User: The target is a bacterial MarR regulatory protein from Pseudomonadota.

Target sequence: MTRKKTSADKGLDFGILPSLAGYQLRLAQIAIFRDFAAALGEFDVTPGLFGVIVIIDANPGLKQSELARAAHLDRSTVVSVIDNLERRRLVERRPAENDRRSNALVLTPDGIALLKKLKRRVGEHEKRLVEHLSEEERVTLVTLLQKIFPEQR

Starting minibinder: DRDRDRDRDRDSFYFILNEFIFWFIYYYDRGNYEKVRRLLRAYRKRFKGSKGFQDVLDEYESLLQ

Here is the predicted structure of the unmutated complex.
């Protein structure tokens, strides 16, 4: 876990840590989550939940079992996530015709409206994240991350 | 599908862990230590059977010391 920076940390030698890709990735995760928290926390939406909402929007009628596979989540976690979204009236469950174990998922009008706001906030966040990168550098960054974590595709 | 179920179990661990980290950071940075402690208690209760999760929670809790 990355240590929180304080005034007591000024002038410290961090040794080899800044040269390690894992260290930089952990710092980046923390920084990204801080920016996300400032932008999205008031909507009670995390990056993970945002991803789920995006997948449902892009695939209206997606079965709950298919969402579990796409989001790399076990069944109980997907149920819990969808229960949350349905309770907030952002997602509707509809019974799938030929699969009683799965429900077809669709965003409600409120879910669509919220997603529009979230996309703007995430777009602004993403723009800040890559502000000092060229387009080629941005594409390279994504490619390099995918090489490091090939199972995440 | 058995291999995919095992992979999803590991991925769910990290999904849930990232949810915890996100809210921990949100409340911790805002000085709302009451919410941080509630968050810790809720996650400890929910994931009692996961030593890996309990170890991470111990680390984050030490930041309140």
């Amino acid at each position: 876990m990355t240590r929180k920076k304080t005034s007591a940390d000024k002038g410290l030698d961090f040794g080899i840590l800044p040269s390690l890709a894992g260290y930089q990735l952990r710092l980046a995760q923390i920084a990204i989550f801080r920016d996300f928290a400032a932008a999205l926390g008031e909507f009670d939406v995390t990056p993970g939940l945002f991803g789920v909402i995006v997948i449902i929007d892009a695939n209206p009628g997606l079965k709950q079992s298919e969402l579990a596979r796409a989001a790399h989540l076990d069944r109980s976690t997907v149920v819990s996530v969808i229960d949350n979204l349905e309770r907030r009236r952002l997602v509707e469950r509809r019974p799938a015709e030929n699969d009683r174990r799965s429900n077809a998922l669709v965003l409600t009008p409120d879910g669509i409206a919220l997603l529009k706001k979230l996309k703007r906030r995430v777009g602004e966040h993403e723009k800040r994240l890559v502000e000092h990168l060229s387009e080629e550098e941005r594409v390279t960054l994504v490619t390099l991350l995918q090489k490091i974590f090939p199972e995440q595709r | 599908d058995r291999d995919r179920d095992r992979d999803r179990d590991r991925d769910s661990f990290y999904f849930i862990l990232n949810e915890f980290i996100f809210w921990f950071i949100y409340y911790y940075d805002r000085g709302n230590y009451e919410k941080v402690r509630r968050l810790l208690r809720a996650y400890r209760k929910r994931f009692k059977g996961s030593k890996g999760f309990q170890d991470v929670l111990d680390e984050y809790e030490s930041l309140l010391q």

All structures and outcomes here are computational predictions about the interface, not measurements.

What happens with binder substitutions F22S, R46S and E59W?

Reply: F22, on the binder's first helix, rests against target F33, F36, A37, T46 and P47, while binder R46 and E59 have no consistent partners. The design ranks worse, so the start remains the current lead. No reliable binding pose emerges, plausibly because serine is too small and polar for that largely hydrophobic patch.

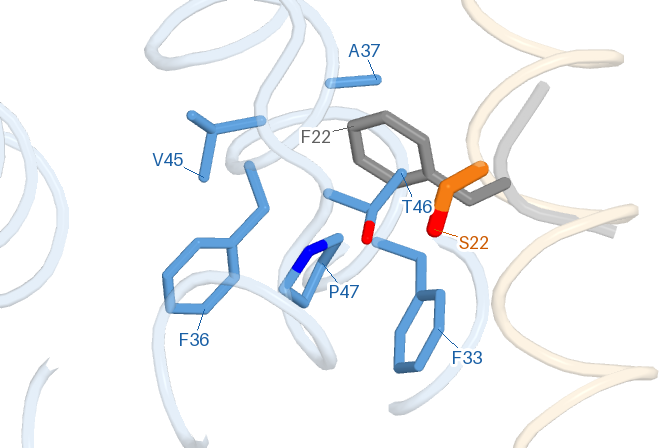
F22S near target F33, F36 and P47, with the old side chain gray, the new one orange and target residues blue. In every panel, a dashed line is a polar contact in that particular model; the text counts only contacts that most of the models share.

User: What about D11L with F22Y?

Reply: Binder D11 touches target H72, and binder F22 covers the hydrophobic patch. Predicted binding is about the same, and neither substitution is kept. Both new residues retain their predecessors' partners, suggesting that the patch accepts another aromatic ring.

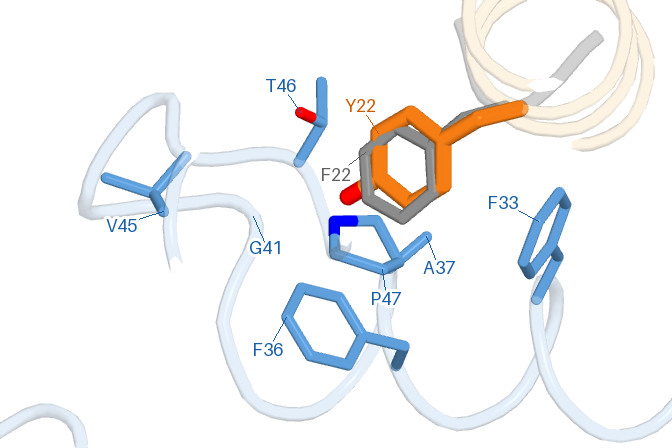
F22Y beside target F33, F36, A37 and P47.

User: How do E19Y, Y26Q and L63M fare?

Reply: On the first helix, E19 hydrogen-bonds to target T46 and Y26 lies over target A37 and G41; L63, on the third, makes no lasting contact. The combination is expected to hurt and is dropped. Its placement is uncertain, but crowding target T46 or removing the ring at binder position 26 could be responsible.

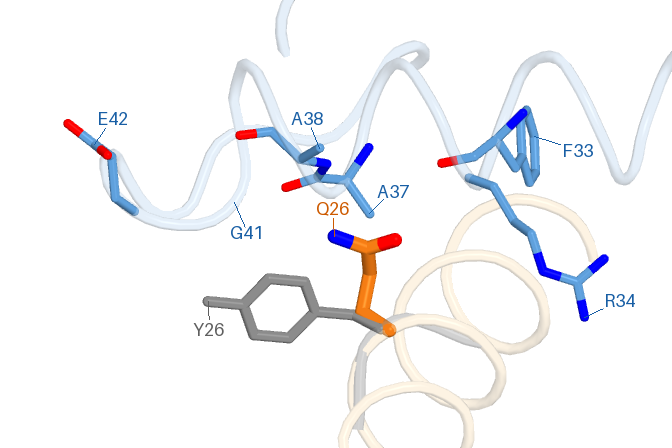
Y26Q, laid onto the earlier pose, near target A37 and G41.

User: And F15M, D29I and R46N?

Reply: Binder F15 nestles against target G48, L73 and V81, binder D29 forms a salt bridge with target R34, and binder R46 has no regular partner. Predicted binding is weaker, so the current lead stands. The variant cannot be placed reliably; losing the ring, the charge pair or both may matter.

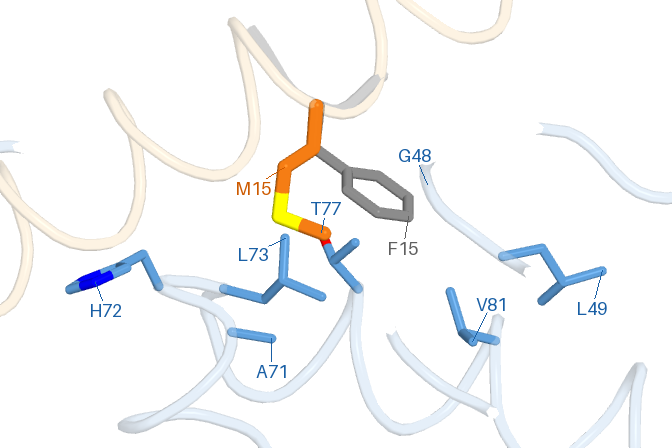
F15M, overlaid on the earlier pose, near target G48, L73 and V81.

User: What do I16H, E19N and Y60W do?

Reply: Binder I16 grazes target T77, binder E19 bonds to target T46, and binder Y60 brushes target R26. This design ranks better and becomes the current lead. H16 gains a hydrogen bond to target T77, N19 keeps the one to target T46, and W60 has no consistent contact. Giving the threonine hydroxyl a polar partner may explain the gain, although some contacts disappear, including binder N18's bond to target Q29.

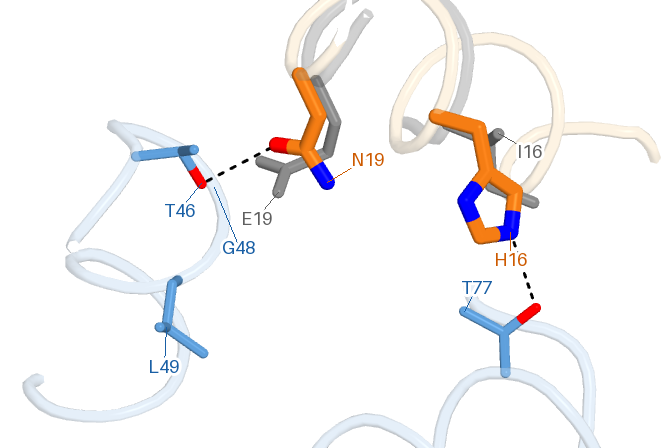
E19N and I16H with target T46 and T77.

User: From there, what about S12Y, F15V, F22D and I25E?

Reply: Binder S12 hydrogen-bonds to target D74 and T77, binder F15 and F22 cover their hydrophobic patches, and binder I25 meets target F33 and R34. Predicted binding is far weaker, and the set is discarded. There is no dependable pose, but replacing nonpolar side chains with acids while disturbing the serine's bonds probably undermines much of the helix face.

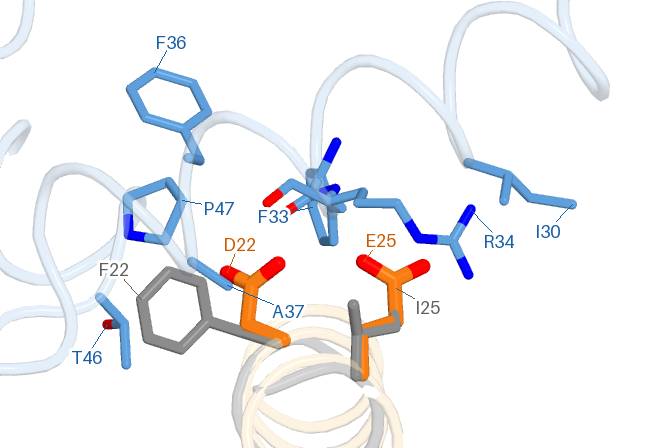
F22D and I25E, placed on the earlier pose, near target F33, R34 and F36.

User: How about D9L, S12A, F15R and Y26K?

Reply: Binder D9, in the opening loop, has no stable partner. S12 bonds to target D74 and T77, F15 sits by target L73 and V81, and Y26 covers target A37 and G41. These substitutions are predicted to be very harmful and are not kept. The pose is unresolved; positive charges likely substitute poorly for the two rings, and alanine lacks serine's hydroxyl.

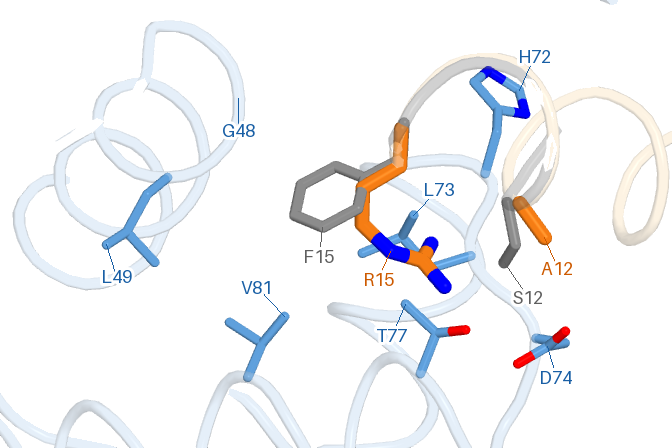
F15R and S12A, superimposed on the earlier pose, near target L73, D74 and T77.

User: What follows from R8M, D11G and L63V?

Reply: Binder R8 and L63 make no sustained contact, and D11 only skims target H72. Predicted binding is stronger, making this the current lead. M8 remains unengaged, G11 brushes target H72 and L73, and V63 grazes target K4, which explains little. The benefit may be indirect, since binder H16 now packs against target T77 and binder N18 regains its bond to target Q29.

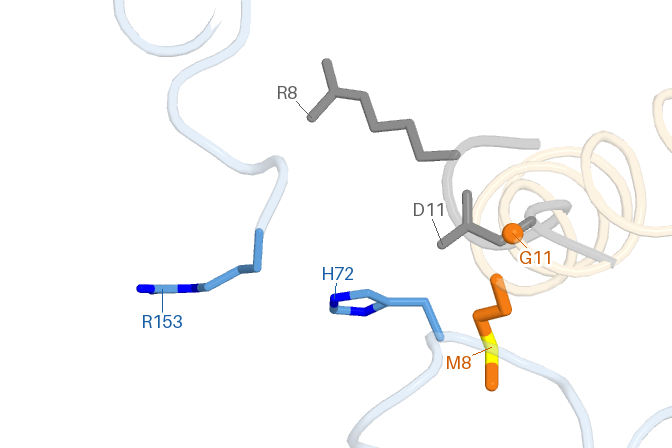
D11G and R8M with target H72 and R153.

User: And S12G, E61Q and L64F?

Reply: Binder S12 bonds to target T77 and D74, including the latter's backbone; binder E61 and L64, on the third helix, lack regular partners. The design ranks worse and is set aside. G12 hardly reaches those target residues, the other two positions remain unengaged, and binder H16 loses its packing against target T77. The missing hydroxyl is the likeliest cause, though glycine may also loosen the helix.

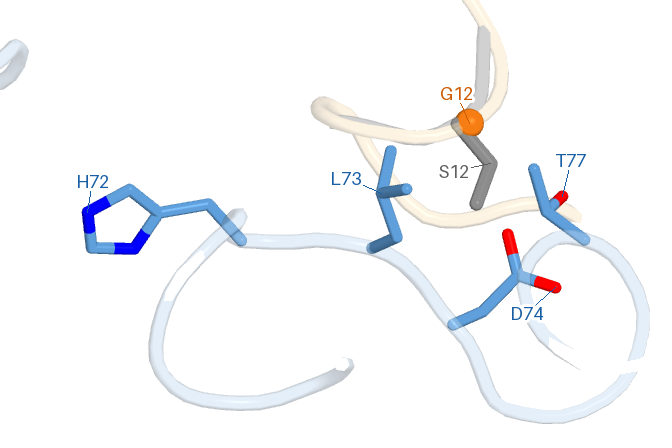
S12G beside target D74 and T77.

User: What happens with D9N and F22L?

Reply: Binder D9 lightly touches target D74, while F22 spreads across target F36, A37, L40, G41, V45, T46 and P47. The pair is expected to help, and both enter the current lead. N9 settles against target D74, and L22 reaches target F33 while giving up L40, G41 and V45. Leucine may fit better, and asparagine may ease repulsion between acids, but their contributions are not separated.

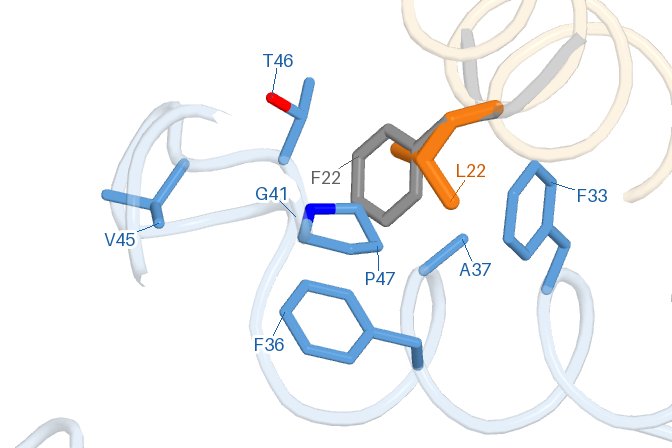
F22L among target F33, F36, A37, T46 and P47.

User: How do H16Y, L22Q and W23K compare?

Reply: Binder H16 bonds to target T77, L22 occupies the patch around target F33, and W23 lies against target G41, D44 and T46. The design ranks far worse, leaving the current lead unchanged. Y16 touches target T77 without the bond, Q22 bonds to the backbone of target V45 but loses F33 and P47, and K23 forms a salt bridge with target D44. The new polar contacts apparently cannot repay the lost packing.

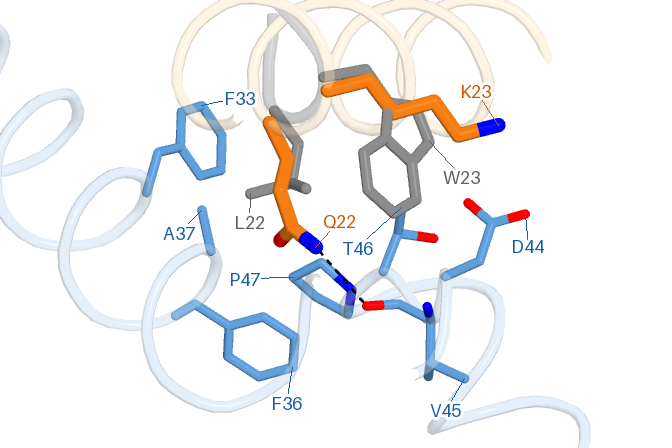
L22Q and W23K near target F36, D44 and V45.

User: What about L22F with I25V?

Reply: Binder L22 contacts the patch that includes target F33, and binder I25 leans on target R34. Predicted binding is weaker, so neither is adopted. F22 recovers its wider footprint but misses target F33, while V25 still touches target R34. This fits a preference for leucine, although the smaller valine could also contribute.

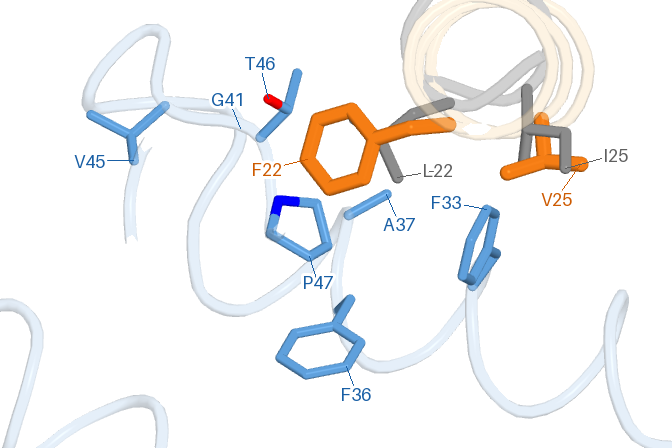
L22F and I25V with target F33, F36 and A37.

User: And N19L, I21Y, Y26Q and R30I?

Reply: Along the first helix, N19 bonds to target T46, I21 touches target F33, Y26 covers target A37 and G41, and R30 skims target A37 and A38. The set is expected to hurt badly and is dropped. With no trustworthy pose, the loss of asparagine's bond and of the ring at position 26 are only possible explanations.

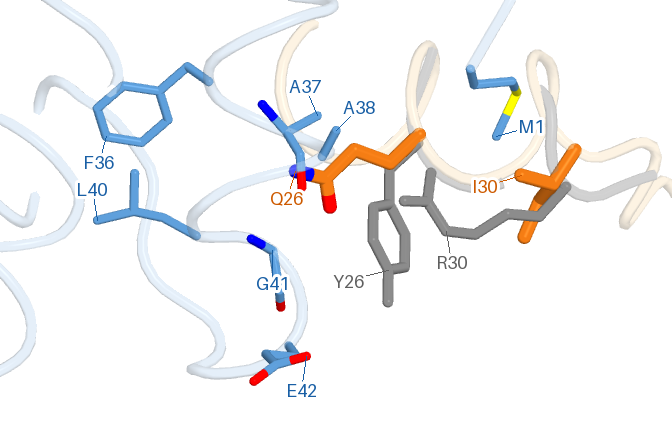
R30I and Y26Q, laid onto the earlier pose, near target A37, A38 and G41.

User: What do N18F, N19E and D29E give?

Reply: Binder N18 now rests on target F33, N19 bonds to target T46, and D29 pairs with target R34. Predicted binding is much weaker, and the current lead holds. F18 and E29 keep those contacts, but E19 touches target T46 without bonding. Binder F15 also loses target T77, and binder L22 loses target F33. Since glutamate at 19 does make the bond in the starting design, a shifted helix seems likelier than an unsuitable residue alone.

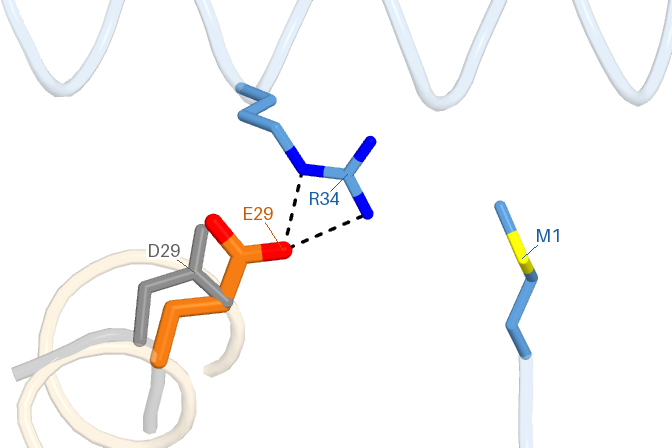
D29E with target R34 and M1.

User: How about N18D, N19L, L22H and R46M?

Reply: Binder N18 and L22 both touch target F33, N19 bonds to target T46, and R46, on the second helix, now hydrogen-bonds to target S80. This ranks far worse and is not carried forward. Its position on the target is uncertain, but it removes hydrogen-bonding groups and puts a polar ring at the hydrophobic patch, either of which could be costly.

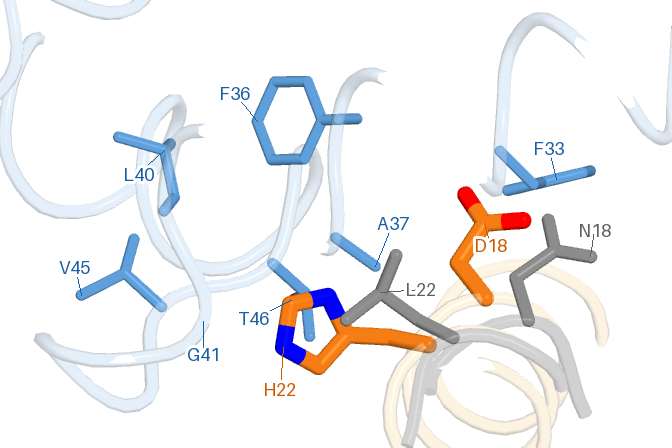
L22H and N18D near target F33, F36 and T46.

User: What about F15G, N18E and I21N?

Reply: Binder F15 contacts target G48, L73, T77 and V81, while binder N18 and I21 meet target F33. The substitutions are predicted to be severely harmful, so the current lead stays. No convincing pose results. Glycine probably leaves the phenylalanine's site empty, and the other changes make the surface facing target F33 more polar.

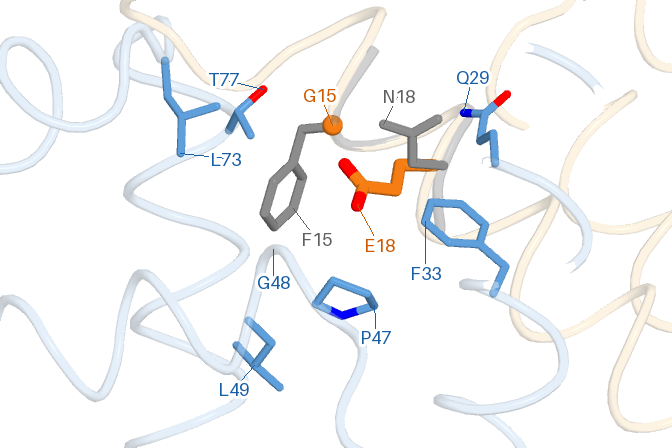
F15G and N18E, overlaid on the earlier pose, near target F33, G48 and L73.

User: And N19L, L22F, D29E and R46S?

Reply: Binder N19 and R46 bond to target T46 and S80 respectively, L22 sits by target F33, and D29 pairs with target R34. Predicted binding is far weaker, and none is retained. The pose is unreliable. Every design containing N19L fares much worse, which hints that the bond to target T46 matters, but that substitution never appears alone.

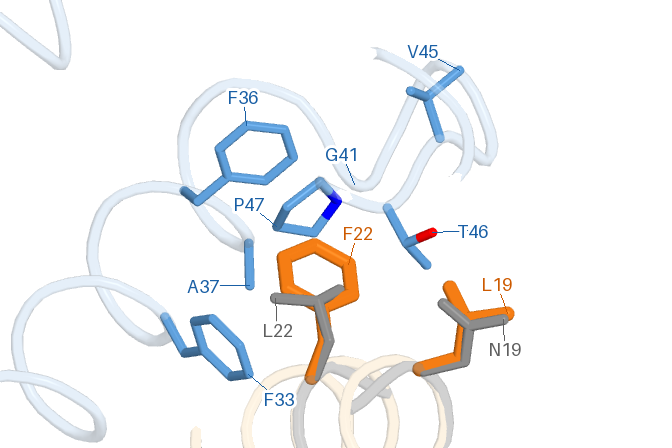
L22F and N19L, placed on the earlier pose, near target F33, T46 and P47.

User: How do I21V, L40I, V56A and E59K fare?

Reply: Binder I21 touches target F33, binder L40 and V56 have no consistent target contact, and binder E59 now forms a salt bridge with target R26. The design ranks better and becomes the current lead. V21 still meets target F33, while the other three have no lasting partners. The salt bridge is gone, so the contacts do not explain the gain.

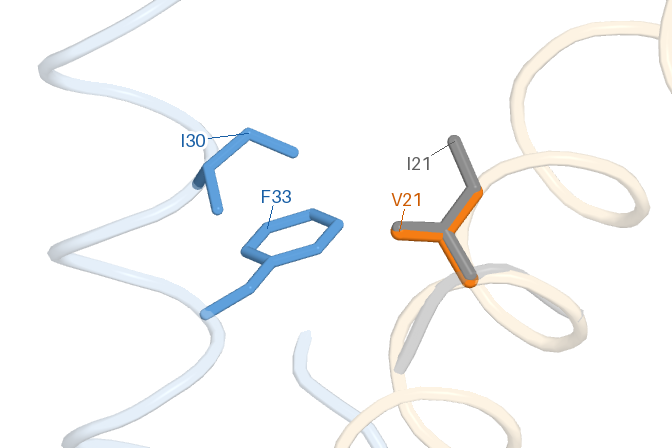
I21V beside target I30 and F33.

User: Which design is best overall, and what does this target want?

Reply: That last design is best, ranking far better than the start, with a confidently predicted interface. It carries R8M, D9N, D11G, I16H, E19N, I21V, F22L, L40I, V56A, E59K, Y60W and L63V.

Final sequence: DRDRDRDMNRGSFYFHLNNFVLWFIYYYDRGNYEKVRRLIRAYRKRFKGSKGFQDALDKWESVLQ

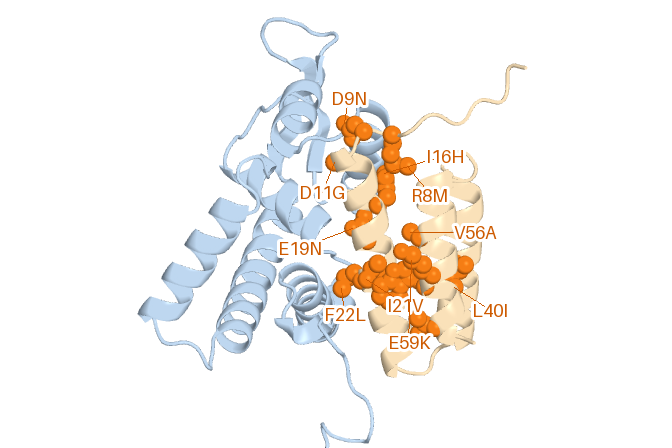
The final complex, with the target pale blue, the binder pale orange and side chains that differ from the start as orange spheres.

The predictions favor an interface carried by the binder's first helix, with a hydrophobic center: F15 against target G48, L73 and V81, L22 against target F33, F36 and P47, and the rings of binder W23 and Y26 around target G41. Aliphatic side chains at binder positions 21 and 25 line the edge, and binder W60 reaches target I30.

Around that center, they favor matched polar partners: S12 for target D74 and T77, H16 for target T77, N19 for target T46, D29 for target R34, R46 for target S80, and perhaps a neutral residue at 9 beside target D74.

Because the substitutions come in groups, each preference is an inference. Taken together, the predictions favor keeping the ring at binder position 15 and the hydrogen bonds at 12 and 19, and avoiding charged or strongly polar replacements at 15, 22, 23 and 26, even when they offer a new hydrogen bond or salt bridge.